# Shaping a minibinder against a DUF192 protein

A tryptophan sits in a loop of our target, a DUF192 domain-containing protein from Pseudomonadota. The binding site around it also takes in a strand, a short helix and several other loops. In what follows, both the structures and the effects on binding are inferred by computation, not measured.

The target sequence: MAQTPGAPLDLATFPRTSLEITHRGEHHAVRKYPFDVWVADTPERAQQGLMFVSDLPEGRGMVFPLESPRVETMWMKNTYIELDMLFIGAQGRVTKIIERAQPMSMTMLSSNTPVSGVLELKGGEVAKLGLKVGDTVAWKKPTP

The starting 66-residue minibinder: ESILQVLFKVMEAYKTKKGKREAPFTFEGKEYTATVDVKVRGNVTFILLTAKVDGISYRMLDADLQ

Backbone model:
Amino acid sequence: MAQTPGAPLDLATFPRTSLEITHRGEHHAVRKYPFDVWVADTPERAQQGLMFVSDLPEGRGMVFPLESPRVETMWMKNTYIELDMLFIGAQGRVTKIIERAQPMSMTMLSSNTPVSGVLELKGGEVAKLGLKVGDTVAWKKPTP
Amino acid sequence: ESILQVLFKVMEAYKTKKGKREAPFTFEGKEYTATVDVKVRGNVTFILLTAKVDGISYRMLDADLQ
Repeated sequence: MAQTPGAPLDLATFPRTSLEITHRGEHHAVRKYPFDVWVADTPERAQQGLMFVSDLPEGRGMVFPLESPRVETMWMKNTYIELDMLFIGAQGRVTKIIERAQPMSMTMLSSNTPVSGVLELKGGEVAKLGLKVGDTVAWKKPTP
Repeated sequence: ESILQVLFKVMEAYKTKKGKREAPFTFEGKEYTATVDVKVRGNVTFILLTAKVDGISYRMLDADLQ
């Protein structure tokens, strides 16, 4: 875990949980990919996100759960590394993917439709694993 | 101009003052109200905008270093 000094919140204090992506390929192929994720479960945690992070190991990410469906906007402000963003709709279904979002970009990146969560992974993970819209994402709510 | 561009402008206009504010705005000839909540912690300003427009809920987040 690599977080530069001066970040407003310490990622070590964020809850962690296991998360699984299920990819259903052609010919009934099913692949399951486990991740260990930080959970941005308060507005302040979500506001910081992965800002000020200099390295994100494969298999690590951040999930941004929403209490109710809404159109969510992300951006790469103060974000030093490329990220893949998966927008998660009803029943954990991925509705939109943005691959290799540009570091430091101030461009608004919208879910365009109401979602129940967002998942951020190291840039290139989506392509490496062949993840697609329609894949499902599930995670356990972290214990308080 | 899209709803997201309008909401971004509302957030930018209200982020300079600490506290929770109701922010009126017009979109496509209709009047709406967003909530903008600004919290300052050290040298960081945390901004949360929420709005409901035609039954759809929106959320925008920002953290600004000074």

The binder's fourth strand pairs with the target's backbone at V71 and T73, then runs past the tryptophan, W75. Its third strand meets the target helix around Q47. Each trial mutates the best design so far, called the reference.

## 1. What does S to D at position 57 do?

The binder's S57, on the fourth strand, rests against the target's R70 and shares a backbone hydrogen bond with V71. The mutation is predicted to stabilize the complex, and it joins the reference. D57 keeps the same contacts and forms no salt bridge with R70, so the contacts leave the gain unexplained.

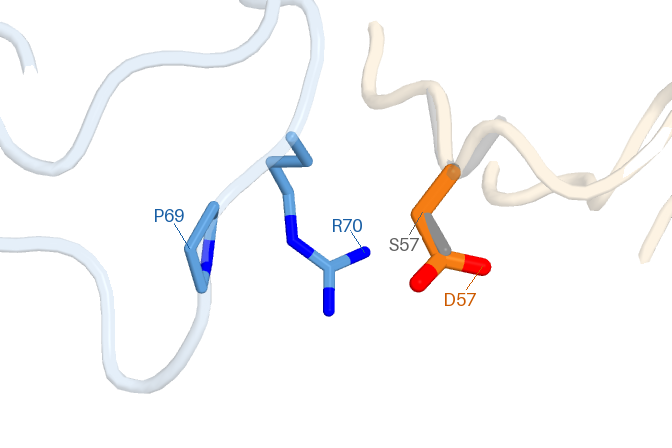
S to D at position 57, with the old side chain in gray, the new one in orange, and target residues P69 and R70 in blue. Each close-up shows one of several predicted models, with close polar atoms joined by dashes; only those that persist from model to model count as bonds in the text.

## 2. How does D to M at position 62 fare?

Further along that strand, D62 lies against the target's W75 and forms a salt bridge with K77. The variant is a poorer predicted binder. Methionine still touches W75, but the salt bridge goes, as does a backbone hydrogen bond from the binder's A63 to K77. Losing the charge pair is the likely cost.

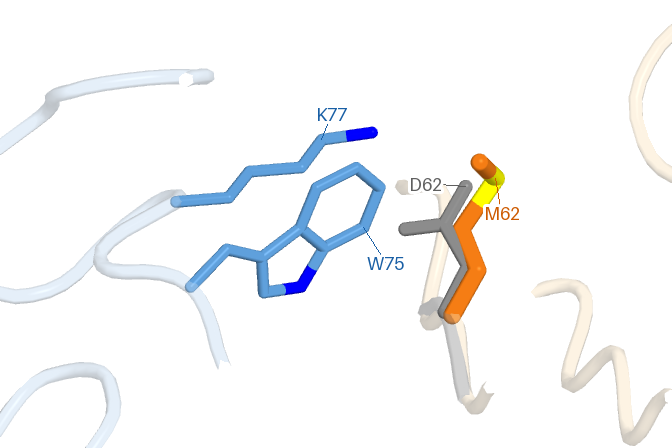
D to M at position 62, beside the target's W75 and K77.

## 3. What about D to E at position 57 with L to F at position 61?

D57 contacts the target's R70 and V71, while the binder's L61 nestles against A46 and Q47 of the target helix. The modelled interaction gets much weaker. That happens even though E57 gains a salt bridge with R70 and F61 also reaches the target's M74. The ring may be too bulky here, but the two mutations cannot be judged separately.

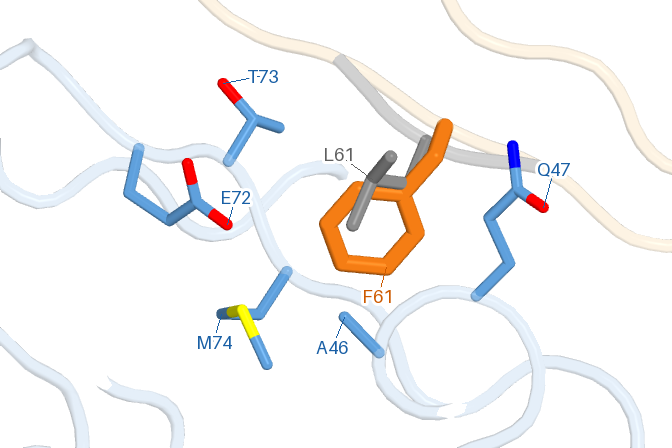
L to F at position 61, with target residues A46, Q47 and M74.

## 4. What follows from L to Y at position 4 with D to G at position 62?

L4, in the binder's first helix, only grazes the target's T73, M108 and S110, and D62 engages W75 and K77. This design is far inferior by the score. The prediction cannot place it reliably on the target, so there are no new contacts to read. Glycine removes the charge and may loosen the strand, though the tyrosine could also contribute.

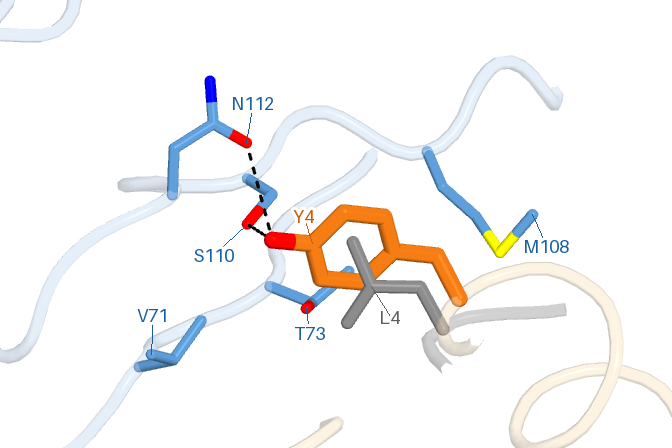
L to Y at position 4, near the target's T73, M108 and S110.

## 5. Does L to G at position 65 matter?

Near the binder's C terminus, L65 leans on F52 in a target loop. The glycine variant is expected to be a weaker binder. G65 makes no lasting contact with the target, which suggests that the hydrophobic cover leucine gives F52 is useful.

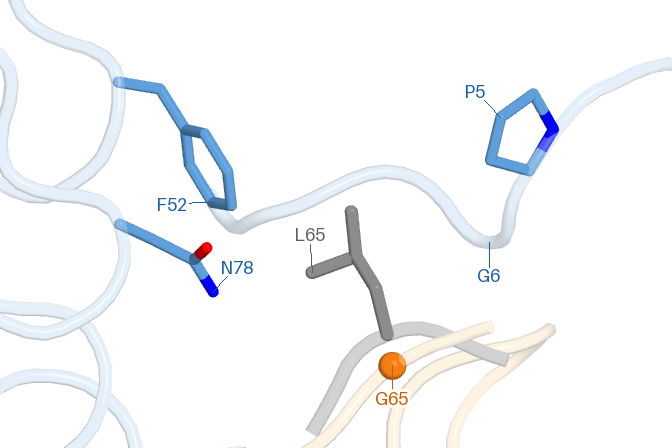
L to G at position 65, with the target's P5, G6, F52 and N78.

## 6. What happens with Y to I at position 58?

The binder's Y58 lies over the target's V71, where the two strands pair. The mutation is predicted to destabilize the complex greatly. I58 merely brushes R70 and V71. Isoleucine generally suits strands, but it probably lacks the reach and broad face that let the ring cover the valine.

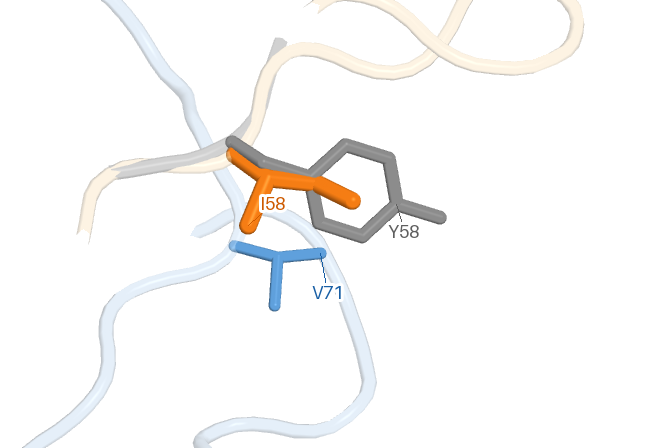
Y to I at position 58, next to the target's V71.

## 7. What does I to M at position 47 bring?

On the third strand, I47 makes a backbone hydrogen bond to the target's Q47. Predicted binding is about the same, and the reference keeps isoleucine. M47 makes that bond too, as might be expected of a contact that runs through the main chain.

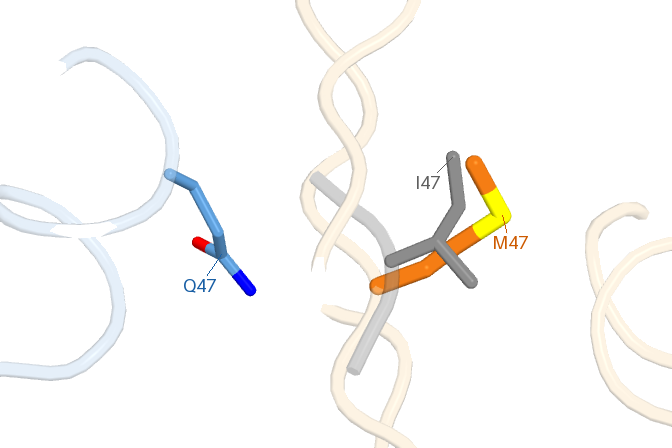
I to M at position 47, with the target's Q47.

## 8. How does D to Q at position 64 play out?

Like D62, the binder's D64 forms a salt bridge with the target's K77. With glutamine, the modelled interaction gets weaker. Q64 is polar but neutral and hardly meets the lysine, so the negative charge appears to be what counts.

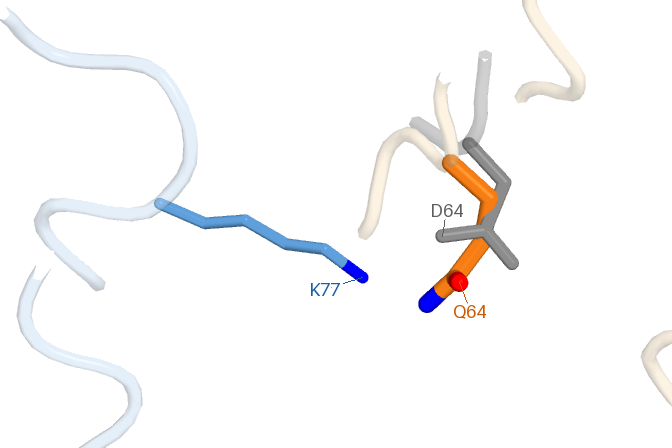
D to Q at position 64, beside the target's K77.

## 9. What comes of L to Y at position 61?

L61 sits against the target's A46 and Q47, and this time it changes alone. The result is a poorer predicted binder. Y61 keeps both partners and its neighbors even gain contacts, so no lost contact explains the drop. Together with trial 3, it hints that an aromatic ring fits beside this helix less comfortably than leucine.

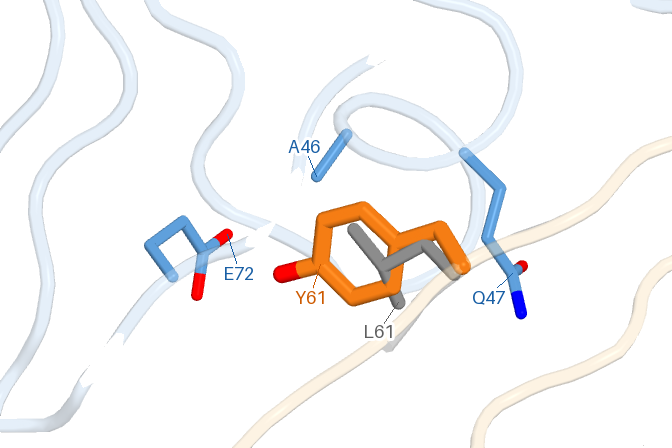
L to Y at position 61, with target residues A46, Q47 and E72.

## 10. What about V to L at position 44 with L to S at position 48?

Both are on the third strand, where V44 touches the target's P8 and L48 touches its P43. The pair comes out roughly level by the score and is not kept. L44 adds a contact with the target's F52, while S48 leaves P43 and only skims Q47. The binder's A63 also loses its hydrogen bond to K77. Gains and losses may cancel, or each may matter little.

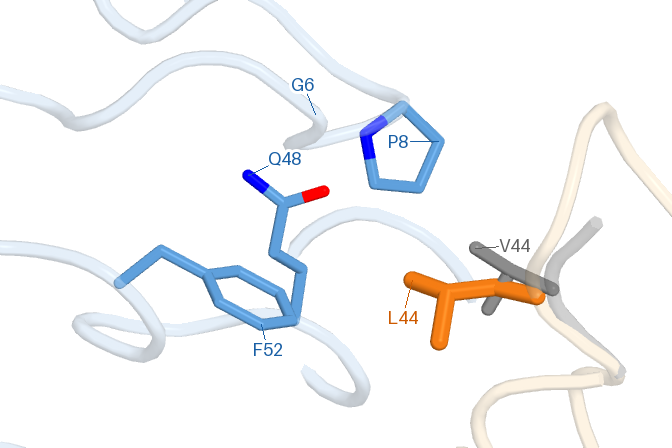
V to L at position 44, among the target's G6, P8, Q48 and F52.

## 11. Does F to H at position 8 make a difference?

From the binder's first helix, F8 presses on the target's W75 and M108. The modelled interaction is essentially unchanged, so phenylalanine stays. H8 reaches the same two residues, suggesting that a smaller, more polar ring can do this job.

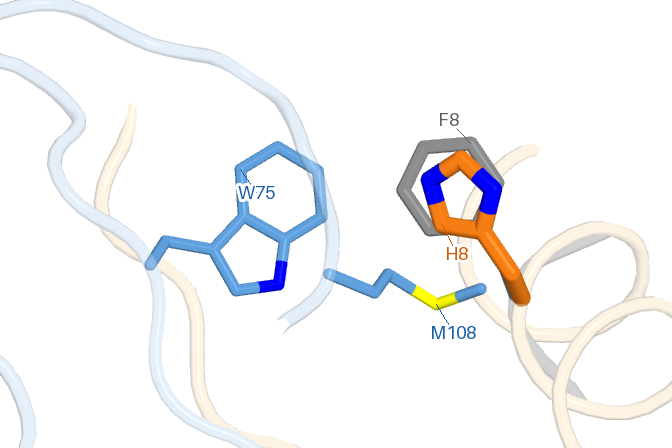
F to H at position 8, with the target's W75 and M108.

## 12. Where does L to E at position 65 lead?

This mutation puts an acid in place of the leucine that covers the target's F52. It is predicted to destabilize the complex. E65 touches the target's P5 and no longer holds F52. As with glycine, giving up nonpolar contact with that ring is the probable cause.

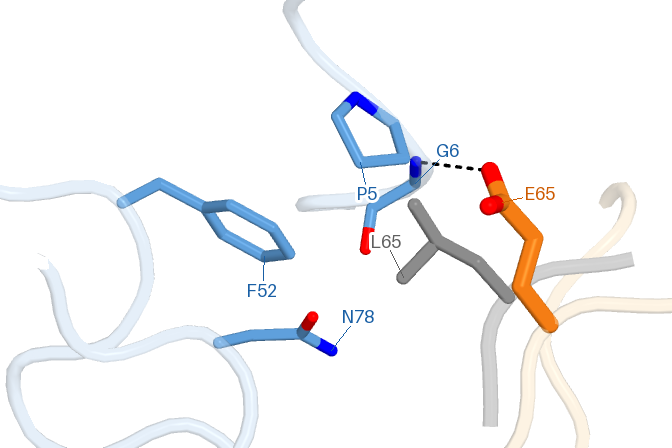
L to E at position 65, near the target's P5 and F52.

## 13. What does D to I at position 62 do?

D62, the partner of the target's W75 and K77, now gives way to a branched hydrophobic residue. The variant is expected to be a much weaker binder. As with methionine, the W75 contact survives while the salt bridge and the hydrogen bond from the binder's A63 vanish. This again points to the charge, though the contacts do not show why isoleucine costs more.

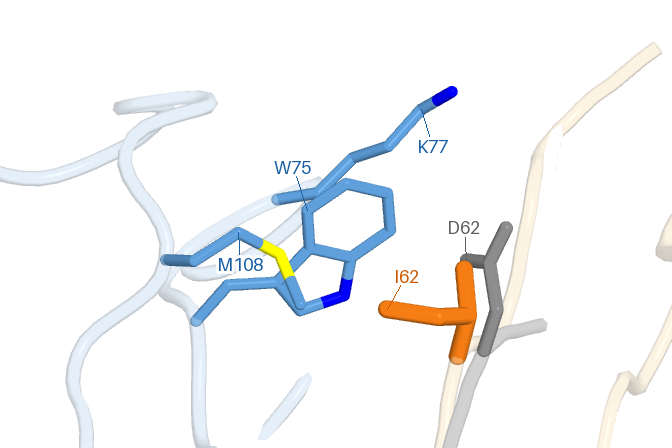
D to I at position 62, with target residues W75, K77 and M108.

## 14. How do L to M at position 48 and D to L at position 57 fare together?

L48 rests on the target's P43, and D57 lies along R70 with its backbone bonded to V71. The double mutant is superior by the score and becomes the reference. M48 and L57 preserve those contacts, and the binder's R59 now packs against the target's E72, as it also does in some poorer variants. Leucine may suit the hydrocarbon stem of R70, or flexible methionine may settle better on P43, but neither can take the credit alone.

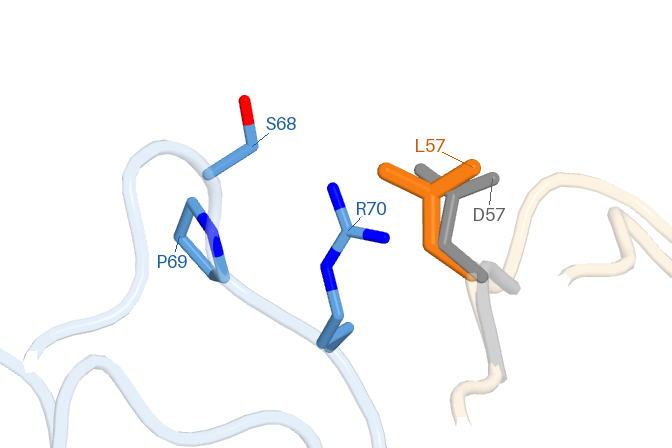
D to L at position 57, beside the target's S68, P69 and R70.

## 15. What happens with I to V at position 47?

This mutation trims a carbon from I47, whose backbone bonds to the target's Q47. The variant is neither a better nor a poorer predicted binder, and the reference stands. V47 retains the bond, supporting the idea that the exact hydrophobic side chain matters little here.

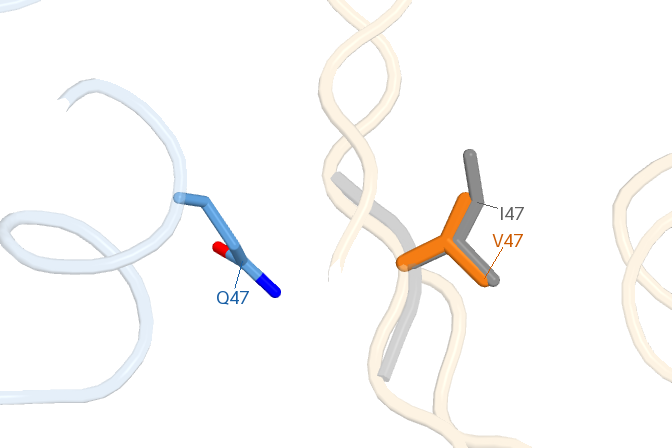
I to V at position 47, with the target's Q47.

## 16. What does A to M at position 63 bring?

In the reference, the small A63 on the fourth strand offers just a backbone hydrogen bond to the target's K77. The modelled interaction gets stronger, and the mutation is kept. M63 holds that bond and extends to the target's P8, Q47, Q48 and F52, probably filling space that alanine leaves empty. Elsewhere, the binder's R41 gains a salt bridge with the target's E44, and its L65 reaches P8.

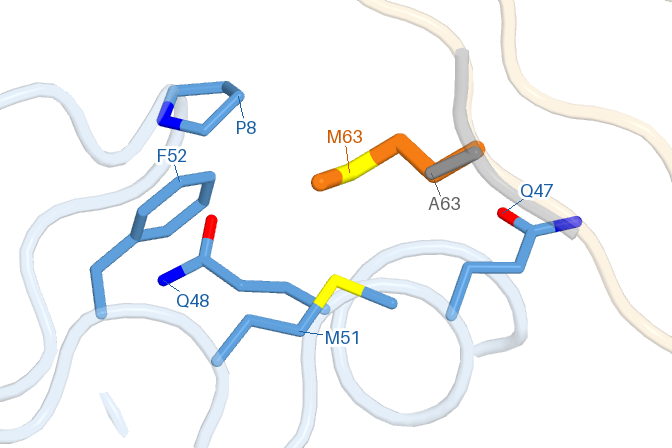
A to M at position 63, among the target's P8, Q47, Q48, M51 and F52.

## What this target wants from a binder

The best design comes from trial 16 and is a far better predicted binder than the start. It carries L to M at position 48, S to L at position 57 (by way of D) and A to M at position 63.

Its sequence: ESILQVLFKVMEAYKTKKGKREAPFTFEGKEYTATVDVKVRGNVTFIMLTAKVDGILYRMLDMDLQ

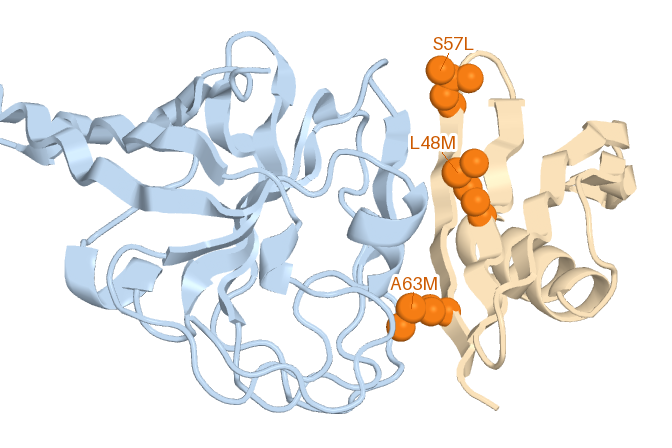
The final complex, with the target in pale blue, the binder in pale orange and the side chains that differ from the start as orange spheres.

The predictions favor a binder strand that pairs with the target's V71 and T73 through the backbone at positions 57 and 59. Along that strand they prefer tyrosine to isoleucine at 58 and leucine to a ring at 61. Aspartates at 62 and 64 suit the target's K77, while position 57 needs no acid despite lying beside the target's R70.

They also favor sizeable hydrophobic side chains around the target's P8 and F52, supplied by methionine at 63 and leucine at 65. Methionine at 48 and leucine at 57 are supported as a pair. There is some freedom at position 47, which accepts I, M or V, and at position 8, which accepts F or H.

The changes to avoid, by these predictions, are removing either acid beside K77, shortening Y58, putting an aromatic residue at 61, and replacing L65 with a tiny or acidic residue.